The target is an Hpt domain-containing protein from Eubacteriales, possibly one domain of a longer chain: MEFKEVIGHINLDENAVLERFSGNRALMERFIRKFPEDKTYMELCAAVDANDAEEILRAAHTLKGVTANLGLQMLYADCSKMVEDLRADRDQAVQENFARISKEYQSVVGWLSRLG

The starting binder is a 120-residue nanobody (VHH): QVQLQESGGGLVQAGGSLRLSCAASGSISDYFTLGWYRQAPGKQRELVAAIFINGFIFYANSVKGRFTISRDNAANTVYLQMNSLKPEDTAVYYCNVGLLDDPPDNYRYWGQGTQVTVSS

A model of the two together, with the target as the first chain:
């Protein structure tokens, strides 16, 4: 599948994201293709498994920033909610927030896996 | 706000080495990108090397194998080690930081630049 077709399914605003990479399209595409290999999501998974609220907050905040810079708006919104709830000491929301993050992450990775 | 101060530029003979430093006024672990750009007279500014928050490192083809970008989180400093310098590396070198979480503003912070001159 072509890059433009795939990013259309994940509603990525290519022009806005390109500025993060100094107008270097090849670099932007390479970074986006490597998103499934980004360790931050796996770190979040491990932190949730360990029920480590400080580490969950750190990893979710980092994933929020990565997804913001890559224009992954839905995953950004899900990570933002996790961060907000943890800062408000709503620890009981972690499992529900993580379920949303995980579902959206799998959708994004599924679409990115179709790149040629 | 982030303040950046480059240092380490100067005059060097072809084949020589220089190490550029960029001191940042905040934790560099909170940034999406840490990068070095350069601008030669009459040319557009170009990305030379960058470190991304996930550890990915980029080098322009013209500097691969000769330049190494690195960072020291404890010192809040980014480095560019430049080896086997060529006259075509002559430029003003700029440090740049991209914020982790500010896509609508696309905040990027620039240093004032440091001159590198490579004589033949």
């Amino acid at each position: 599948m072509e890059f433009k077709e795939v990013i259309g399914h994940i509603n990525l605003d290519e022009n806005a994201v390109l500025e993060r990479f100094s107008g270097n399209r090849a670099l932007m595409e390479r970074f986006i293709r490597k998103f499934p290999e980004d360790k931050t999501y796996m770190e979040l998974c491990a932190a949730v498994d360990a029920n480590d609220a400080e580490e969950i907050l750190r990893a979710a905040h980092t994933l929020k920033g990565v997804t913001a810079n890559l224009g992954l708006q839905m995953l950004y919104a899900d990570c933002s909610k996790m961060v907000e709830d943890l800062r408000a000491d709503r620890d009981q929301a972690v499992q529900e927030n993580f379920a949303r993050i995980s579902k959206e992450y799998q959708s994004v990775v599924g679409w990115l896996s179709r790149l040629g | 706000q982030v303040q950046l101060q480059e240092s380490g530029g100067g005059l060097v003979q072809a084949g020589g080495s220089l190490r550029l430093s960029c001191a940042a006024s905040g934790s560099i672990s909170d940034y999406f990108t840490l990068g070095w750009y350069r601008q030669a007279p009459g040319k557009q500014r170009e990305l030379v090397a960058a470190i991304f928050i996930n550890g990915f490192i980029f080098y322009a083809n013209s500097v691969k194998g000769r330049f190494t970008i690195s960072r020291d989180n404890a010192a809040n400093t980014v480095y560019l080690q430049m080896n086997s310098l060529k006259p075509e590396d002559t430029a003003v070198y700029y440090c740049n930081v991209g914020l982790l979480d500010d896509p609508p503003d696309n905040y990027r912070y620039w240093g004032q630049g440091t001159q590198v001159t490579v004589s033949s």

The site is mostly helical. On the target, hydrophobic Phe21, Leu27, Phe31 and Val66 are accompanied by polar and charged residues such as Glu19, Arg20, Arg30, His61 and Asn69. Residues are numbered sequentially along each chain, not by an antibody scheme.

All structures and outcomes here are computed, and none has been measured. Each round tests one mutation in the reference, the best design up to that point.

## Round 1: Gly98→Ile

Gly98, in the binder's CDR3, has no side chain and makes no lasting contact with the target. With isoleucine here, the design is a far better predicted binder and becomes the reference.

Ile98 lies against the target's Arg20. Elsewhere, binder Phe32 gains contact with Arg20, Ile53 with target Val66, and Leu100 with target Thr62. Arginine's stem offers a nonpolar surface, and a branched side chain probably fills the space beside it while steadying the loop.

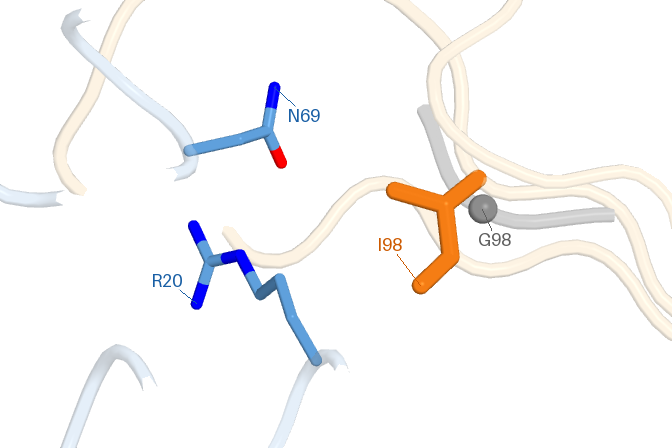
Gly98→Ile beside target Arg20 and Asn69, with the old residue in gray, the new one in orange and the target's residues in blue. The close-ups each come from a single predicted structure, whose polar contacts are dashed; the text counts only contacts that most of the models share.

## Round 2: Ile53→Val

Ile53 in CDR2 now touches the target's Val66. Shortening it to valine ranks lower, so isoleucine stays.

Val53 only grazes target Phe31 and Val66, and binder Arg108 no longer rests against target Glu19. Valine is one carbon smaller and seems to fall just short of the hydrophobic surface.

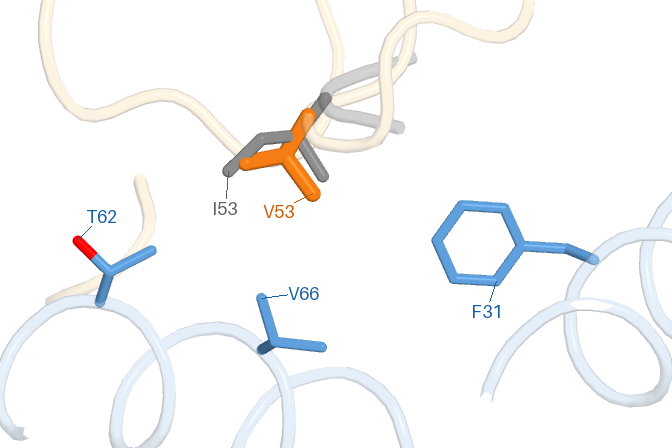
Ile53→Val with target Phe31, Thr62 and Val66.

## Round 3: Ile98→Met

The binder's Ile98 sits against target Arg20. Methionine in its place gives a poorer predicted binder and is not kept.

Met98 still reaches Arg20, but binder Phe32, Ile53 and Arg108 lose their packing with Arg20, Val66 and Glu19, respectively. Touching the arginine is evidently not enough: isoleucine's stiffer, branched shape may position the surrounding residues better than a flexible chain does.

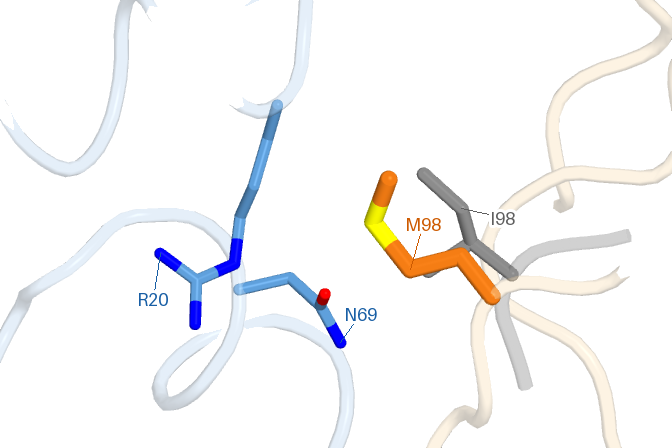
Ile98→Met with target Arg20 and Asn69.

## Round 4: Phe56→Met

In the reference, Phe56 of CDR2 leans on the target's Arg30. The methionine variant ranks higher and takes over as the reference.

Met56 nestles among target Leu27, Arg30, Phe31 and Lys34, and neighbouring Ile57 gains a backbone hydrogen bond to Arg30. Flexibility appears useful here, since methionine can follow an uneven helix face of hydrophobic groups and long charged side chains more closely than a flat ring can.

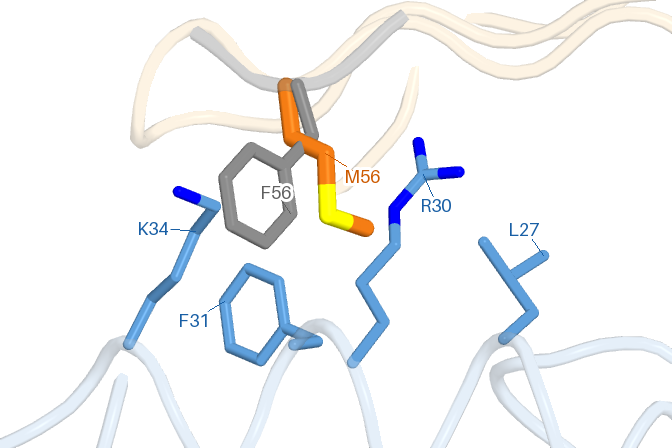
Phe56→Met with target Leu27, Arg30, Phe31 and Lys34.

## Round 5: Asp102→Ser

Asp102 in CDR3 only brushes the target's Lys64 and Tyr76. Serine makes the design a better predicted binder, and this version is the new reference.

Ser102 has no persistent target contact, but binder Asp101 now settles against target His61. The benefit is probably indirect. Removing one of two adjacent negative charges may let the loop adopt a more suitable shape.

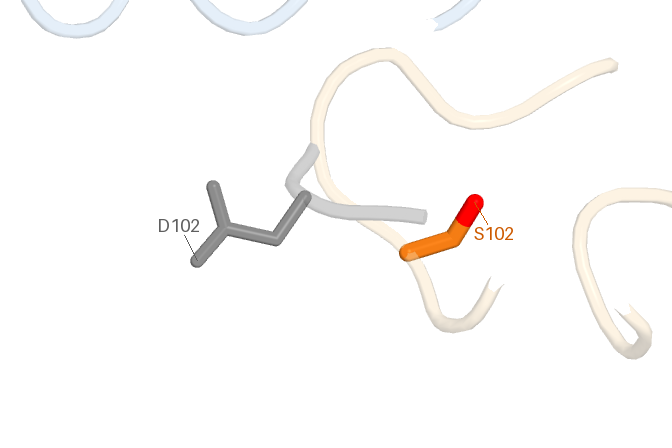
Asp102→Ser, with the old binder superimposed on the new pose and no target residue near enough to draw.

## Round 6: Phe32→Ala

The ring of Phe32, in CDR1, meets target Phe21, Phe31 and Asn69. Cut back to alanine, the design ranks far lower, and the reference is unchanged.

The nanobody shifts on the target. Ala32 makes a backbone hydrogen bond to Asn69, and binder Asp30, Thr33 and Tyr37 find new partners. However, Tyr37 and Leu47 let go of target Ser22, and binder Phe52 leaves Phe21. The ring probably anchors the pose, and the new contacts do not make up for it.

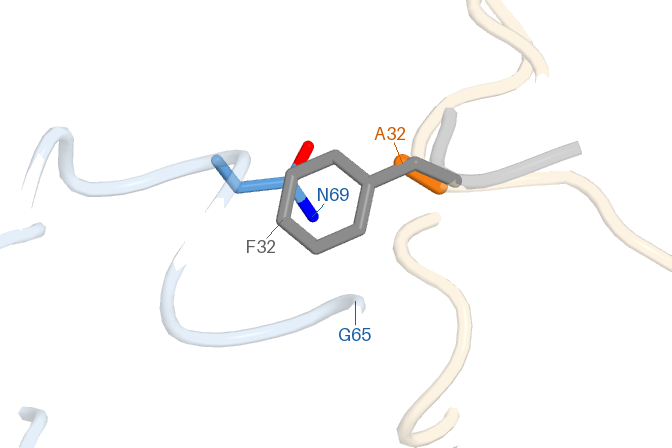
Phe32→Ala with target Gly65 and Asn69, the old binder superimposed on the new pose.

## Round 7: Phe58→Leu

Phe58 in CDR2 covers the target's Leu27. The leucine version is a poorer predicted binder and is set aside.

Leu58 touches both Leu27 and Asn24, and binder Asp101 gains a salt bridge to target Lys64. Yet the contact of binder Ile53 with Val66 disappears, as does the hydrogen bond from Ile57 to Arg30. The broader ring may seat CDR2 better as a whole.

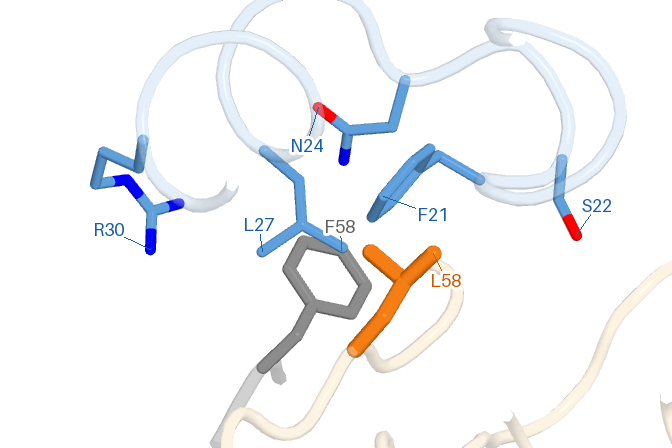
Phe58→Leu with target Phe21, Ser22, Asn24, Leu27 and Arg30.

## Round 8: Met56→Phe

Binder Met56 contacts target Leu27, Arg30, Phe31 and Lys34. Restoring phenylalanine, now with Ser102 present, ranks lower, so methionine remains.

The ring misses Phe31, though it reaches the others. Binder Arg108 gains a hydrogen bond to Arg20's backbone, but Ile57 and Leu99 lose their backbone bonds to Arg30 and Asn69, and Leu47 leaves Ser22. This agrees with round 4 and supports the idea that methionine fits the helix more closely.

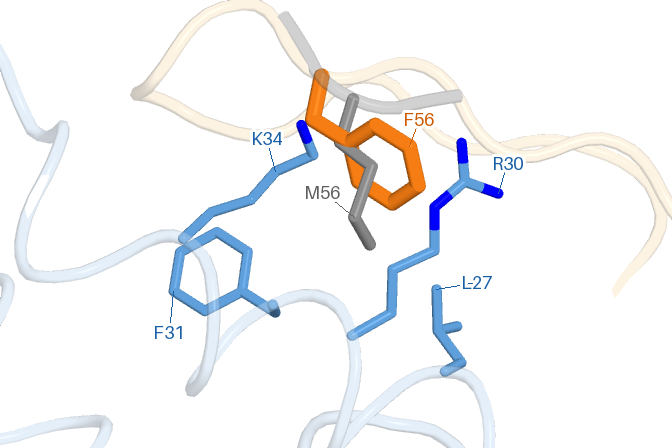
Met56→Phe with target Leu27, Arg30, Phe31 and Lys34.

## Round 9: Phe32→Leu

Binder Phe32 rests against target Phe21, Phe31 and Asn69, and leucine is a smaller hydrophobic substitute. The result is a far poorer predicted binder, and Phe32 is retained.

The complex cannot be placed with confidence, so there are no new contacts to interpret. Together with the alanine result, this suggests that the position needs the size or flat aromatic face of phenylalanine, beyond hydrophobicity alone.

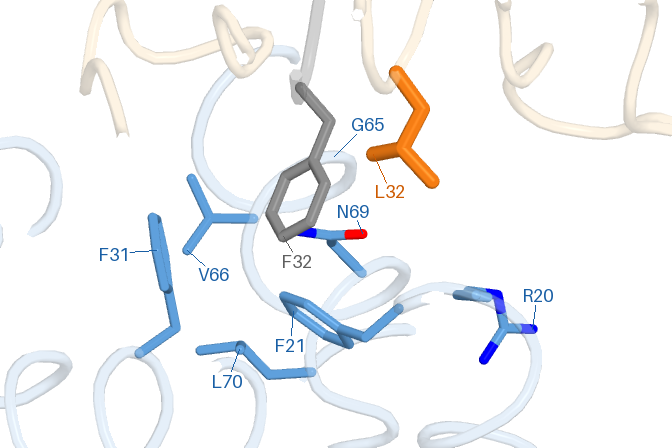
Phe32→Leu with target Arg20, Phe21, Phe31, Gly65, Val66, Asn69 and Leu70.

## Round 10: Phe52→Leu

Phe52 in CDR2 spans the target's Phe21, Leu27 and Phe31. Leucine here ranks lower and is not carried forward.

Leu52 keeps both aromatic partners but loses Leu27. At target Ser22, binder Tyr37 gains packing as Leu47 loses it, and Arg108 sits less closely on Glu19. The smaller side chain likely covers too little of the hydrophobic patch.

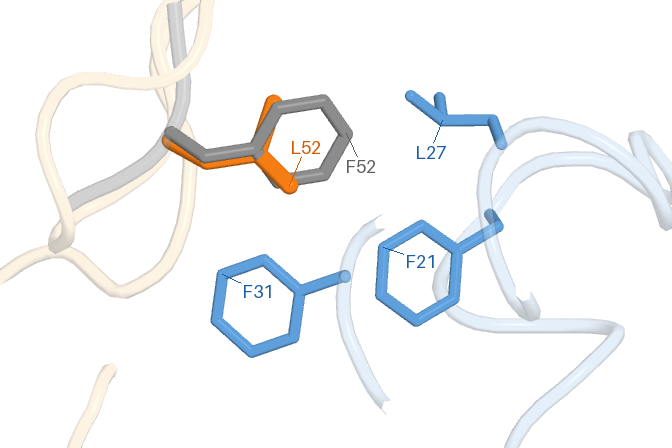
Phe52→Leu with target Phe21, Leu27 and Phe31.

## Round 11: Leu100→Gly

Leu100 in CDR3 lies along target Thr62, Gly65 and Val66, while its backbone hydrogen-bonds to Asn69. Removing the side chain yields a poorer predicted binder, and the reference stands.

Gly100 preserves the hydrogen bond but none of the packing. New contacts from binder Phe32 to Arg20 and Asp101 to Lys64 do not compensate. Target Gly65 leaves an open spot on its helix, which leucine probably fills.

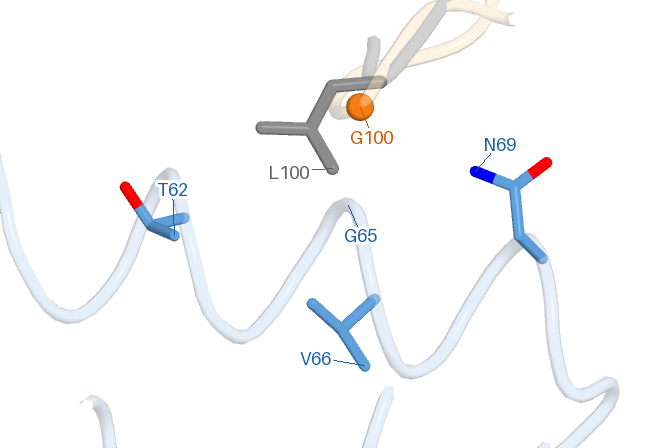
Leu100→Gly with target Thr62, Gly65, Val66 and Asn69.

## Round 12: Arg108→Gly

Arg108 in CDR3 lies against the target's Glu19, forming a salt bridge with its side chain and a hydrogen bond with its backbone. The design ranks lower with glycine, so arginine is kept.

Gly108 makes no lasting contact. Binder Tyr37 and Pro103 pick up interactions with Ser22 and Arg20, but Asp101 releases His61 and Leu99 loses its bond to Asn69. Both the lost charge pairing and a looser loop could contribute.

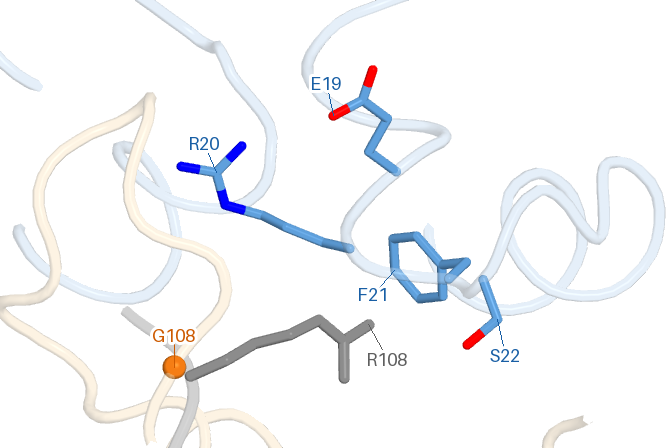
Arg108→Gly with target Glu19, Arg20, Phe21 and Ser22.

## Round 13: Asp101→Pro

Binder Asp101 rests against target His61 and hydrogen-bonds to it. Proline produces a far poorer predicted binder and is discarded.

Pro101 merely skims target Gly65. Binder Leu99 and Leu100 both lose their backbone hydrogen bonds to Asn69, and Arg108 loses its packing with Glu19. Proline restricts the backbone and lacks an amide hydrogen, so it probably distorts CDR3. This mutation cannot separate that effect from the loss of the His61 interaction.

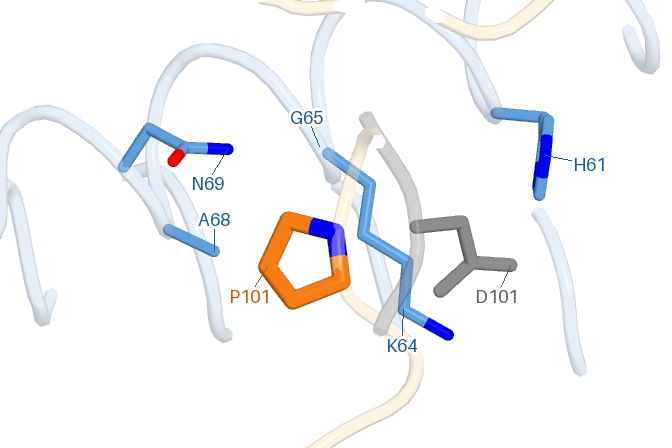
Asp101→Pro with target His61, Lys64, Gly65, Ala68 and Asn69.

## Round 14: Leu100→Gln

Binder Leu100 contacts target Thr62, Gly65 and Val66, with a backbone bond to Asn69. Glutamine, similar in size but polar, ranks lower, leaving leucine in place.

Gln100 retains only Gly65. Binder Ile53 also loses Val66, and Asp101 its packing with His61. Taken with the glycine result, this suggests that the spot needs both bulk and nonpolar character.

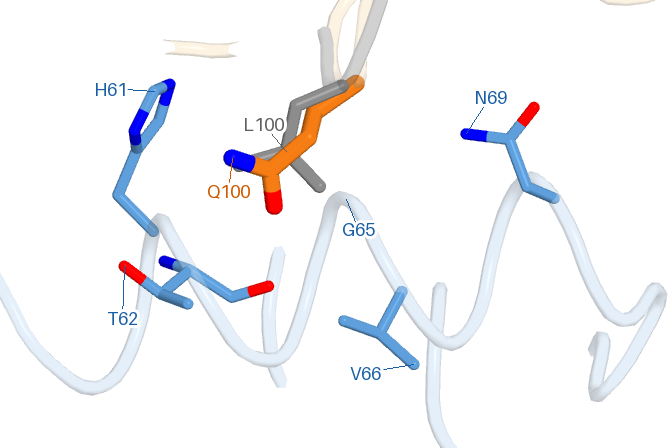
Leu100→Gln with target His61, Thr62, Gly65, Val66 and Asn69.

## Round 15: Pro104→Asp

Pro104 in CDR3 makes only glancing contact with target Arg20. With aspartate the design ranks about the same, and the reference is retained.

Asp104 forms no lasting contact, so its charge finds no partner in the arginine. Binder Phe32 gains Arg20 while Ile53 loses Val66. The position seems peripheral, and individual contacts can evidently come and go with little predicted effect.

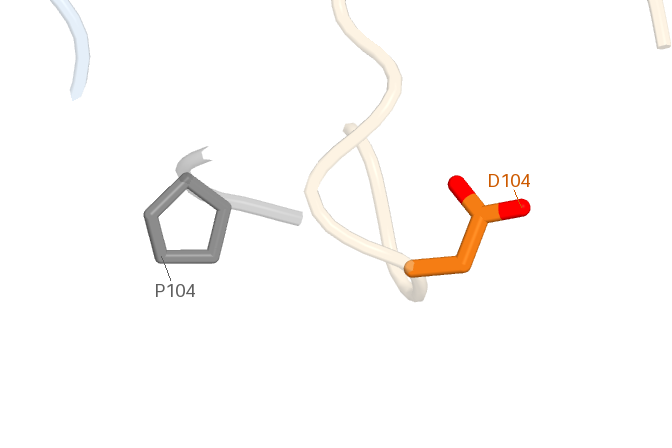
Pro104→Asp, with the old binder superimposed on the new pose and no target residue near enough to draw.

## Round 16: Ile57→Leu

Ile57 in CDR2 hydrogen-bonds to target Arg30 through its backbone. Leucine leaves the ranking essentially unchanged and is not adopted.

Leu57 makes the same bond, which likely explains the tolerance, since either residue can supply the backbone atoms. Binder Leu99 loses its bond to Asn69 at no apparent cost.

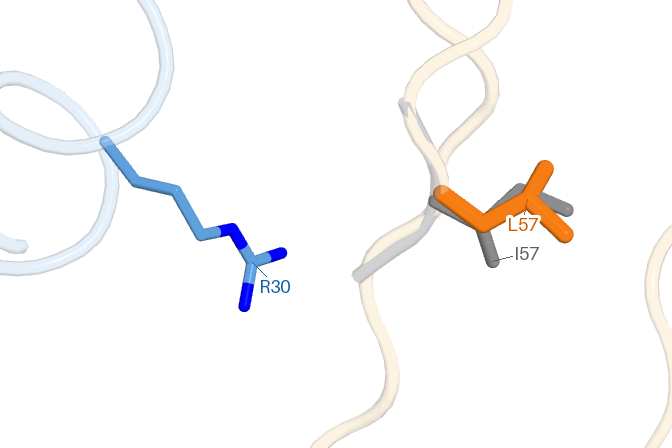
Ile57→Leu with target Arg30.

## The resulting design

The best design is the reference from round 5, carrying Gly98→Ile + Phe56→Met + Asp102→Ser. It is a far better predicted binder than the starting nanobody, and its interface is modelled with confidence.

Its sequence is: QVQLQESGGGLVQAGGSLRLSCAASGSISDYFTLGWYRQAPGKQRELVAAIFINGMIFYANSVKGRFTISRDNAANTVYLQMNSLKPEDTAVYYCNVILLDSPPDNYRYWGQGTQVTVSS

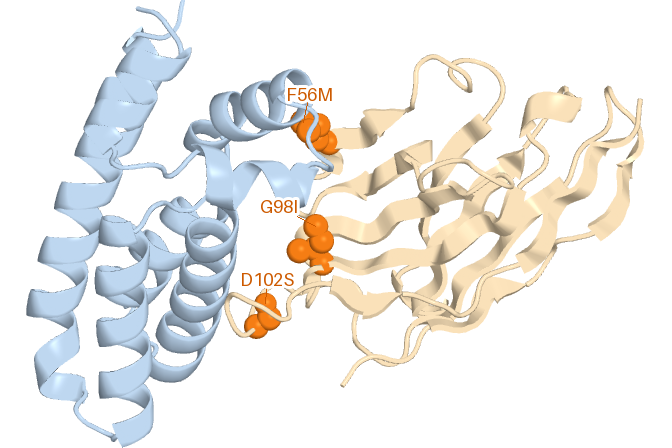
The whole final complex, with the target in pale blue, the binder in pale orange and the side chains that differ from the start as orange spheres.

## What this target wants from a binder

The predictions favor aromatic cover for the target's Phe21, Leu27 and Phe31, supplied by binder Phe32, Phe52 and Phe58. Leucine ranks lower at each, and position 32 is the most sensitive. Nearby, flexible methionine is preferred over phenylalanine at binder position 56, along the helix bearing Arg30 and Lys34.

Branched hydrophobic side chains are favored elsewhere: Ile98 against target Arg20, Ile53 reaching Val66, and Leu100 over Thr62, Gly65 and Val66. Polar support comes from binder Arg108 at Glu19, Asp101 at His61, and backbone hydrogen bonds to Arg30 and Asn69. Serine is preferred to aspartate at binder position 102, while positions 57 and 104 tolerate the substitutions tried.

The predictions argue against shrinking the binder's hydrophobic contact residues, putting glycine or methionine at 98, making 100 polar, removing the arginine at 108, or placing proline at 101.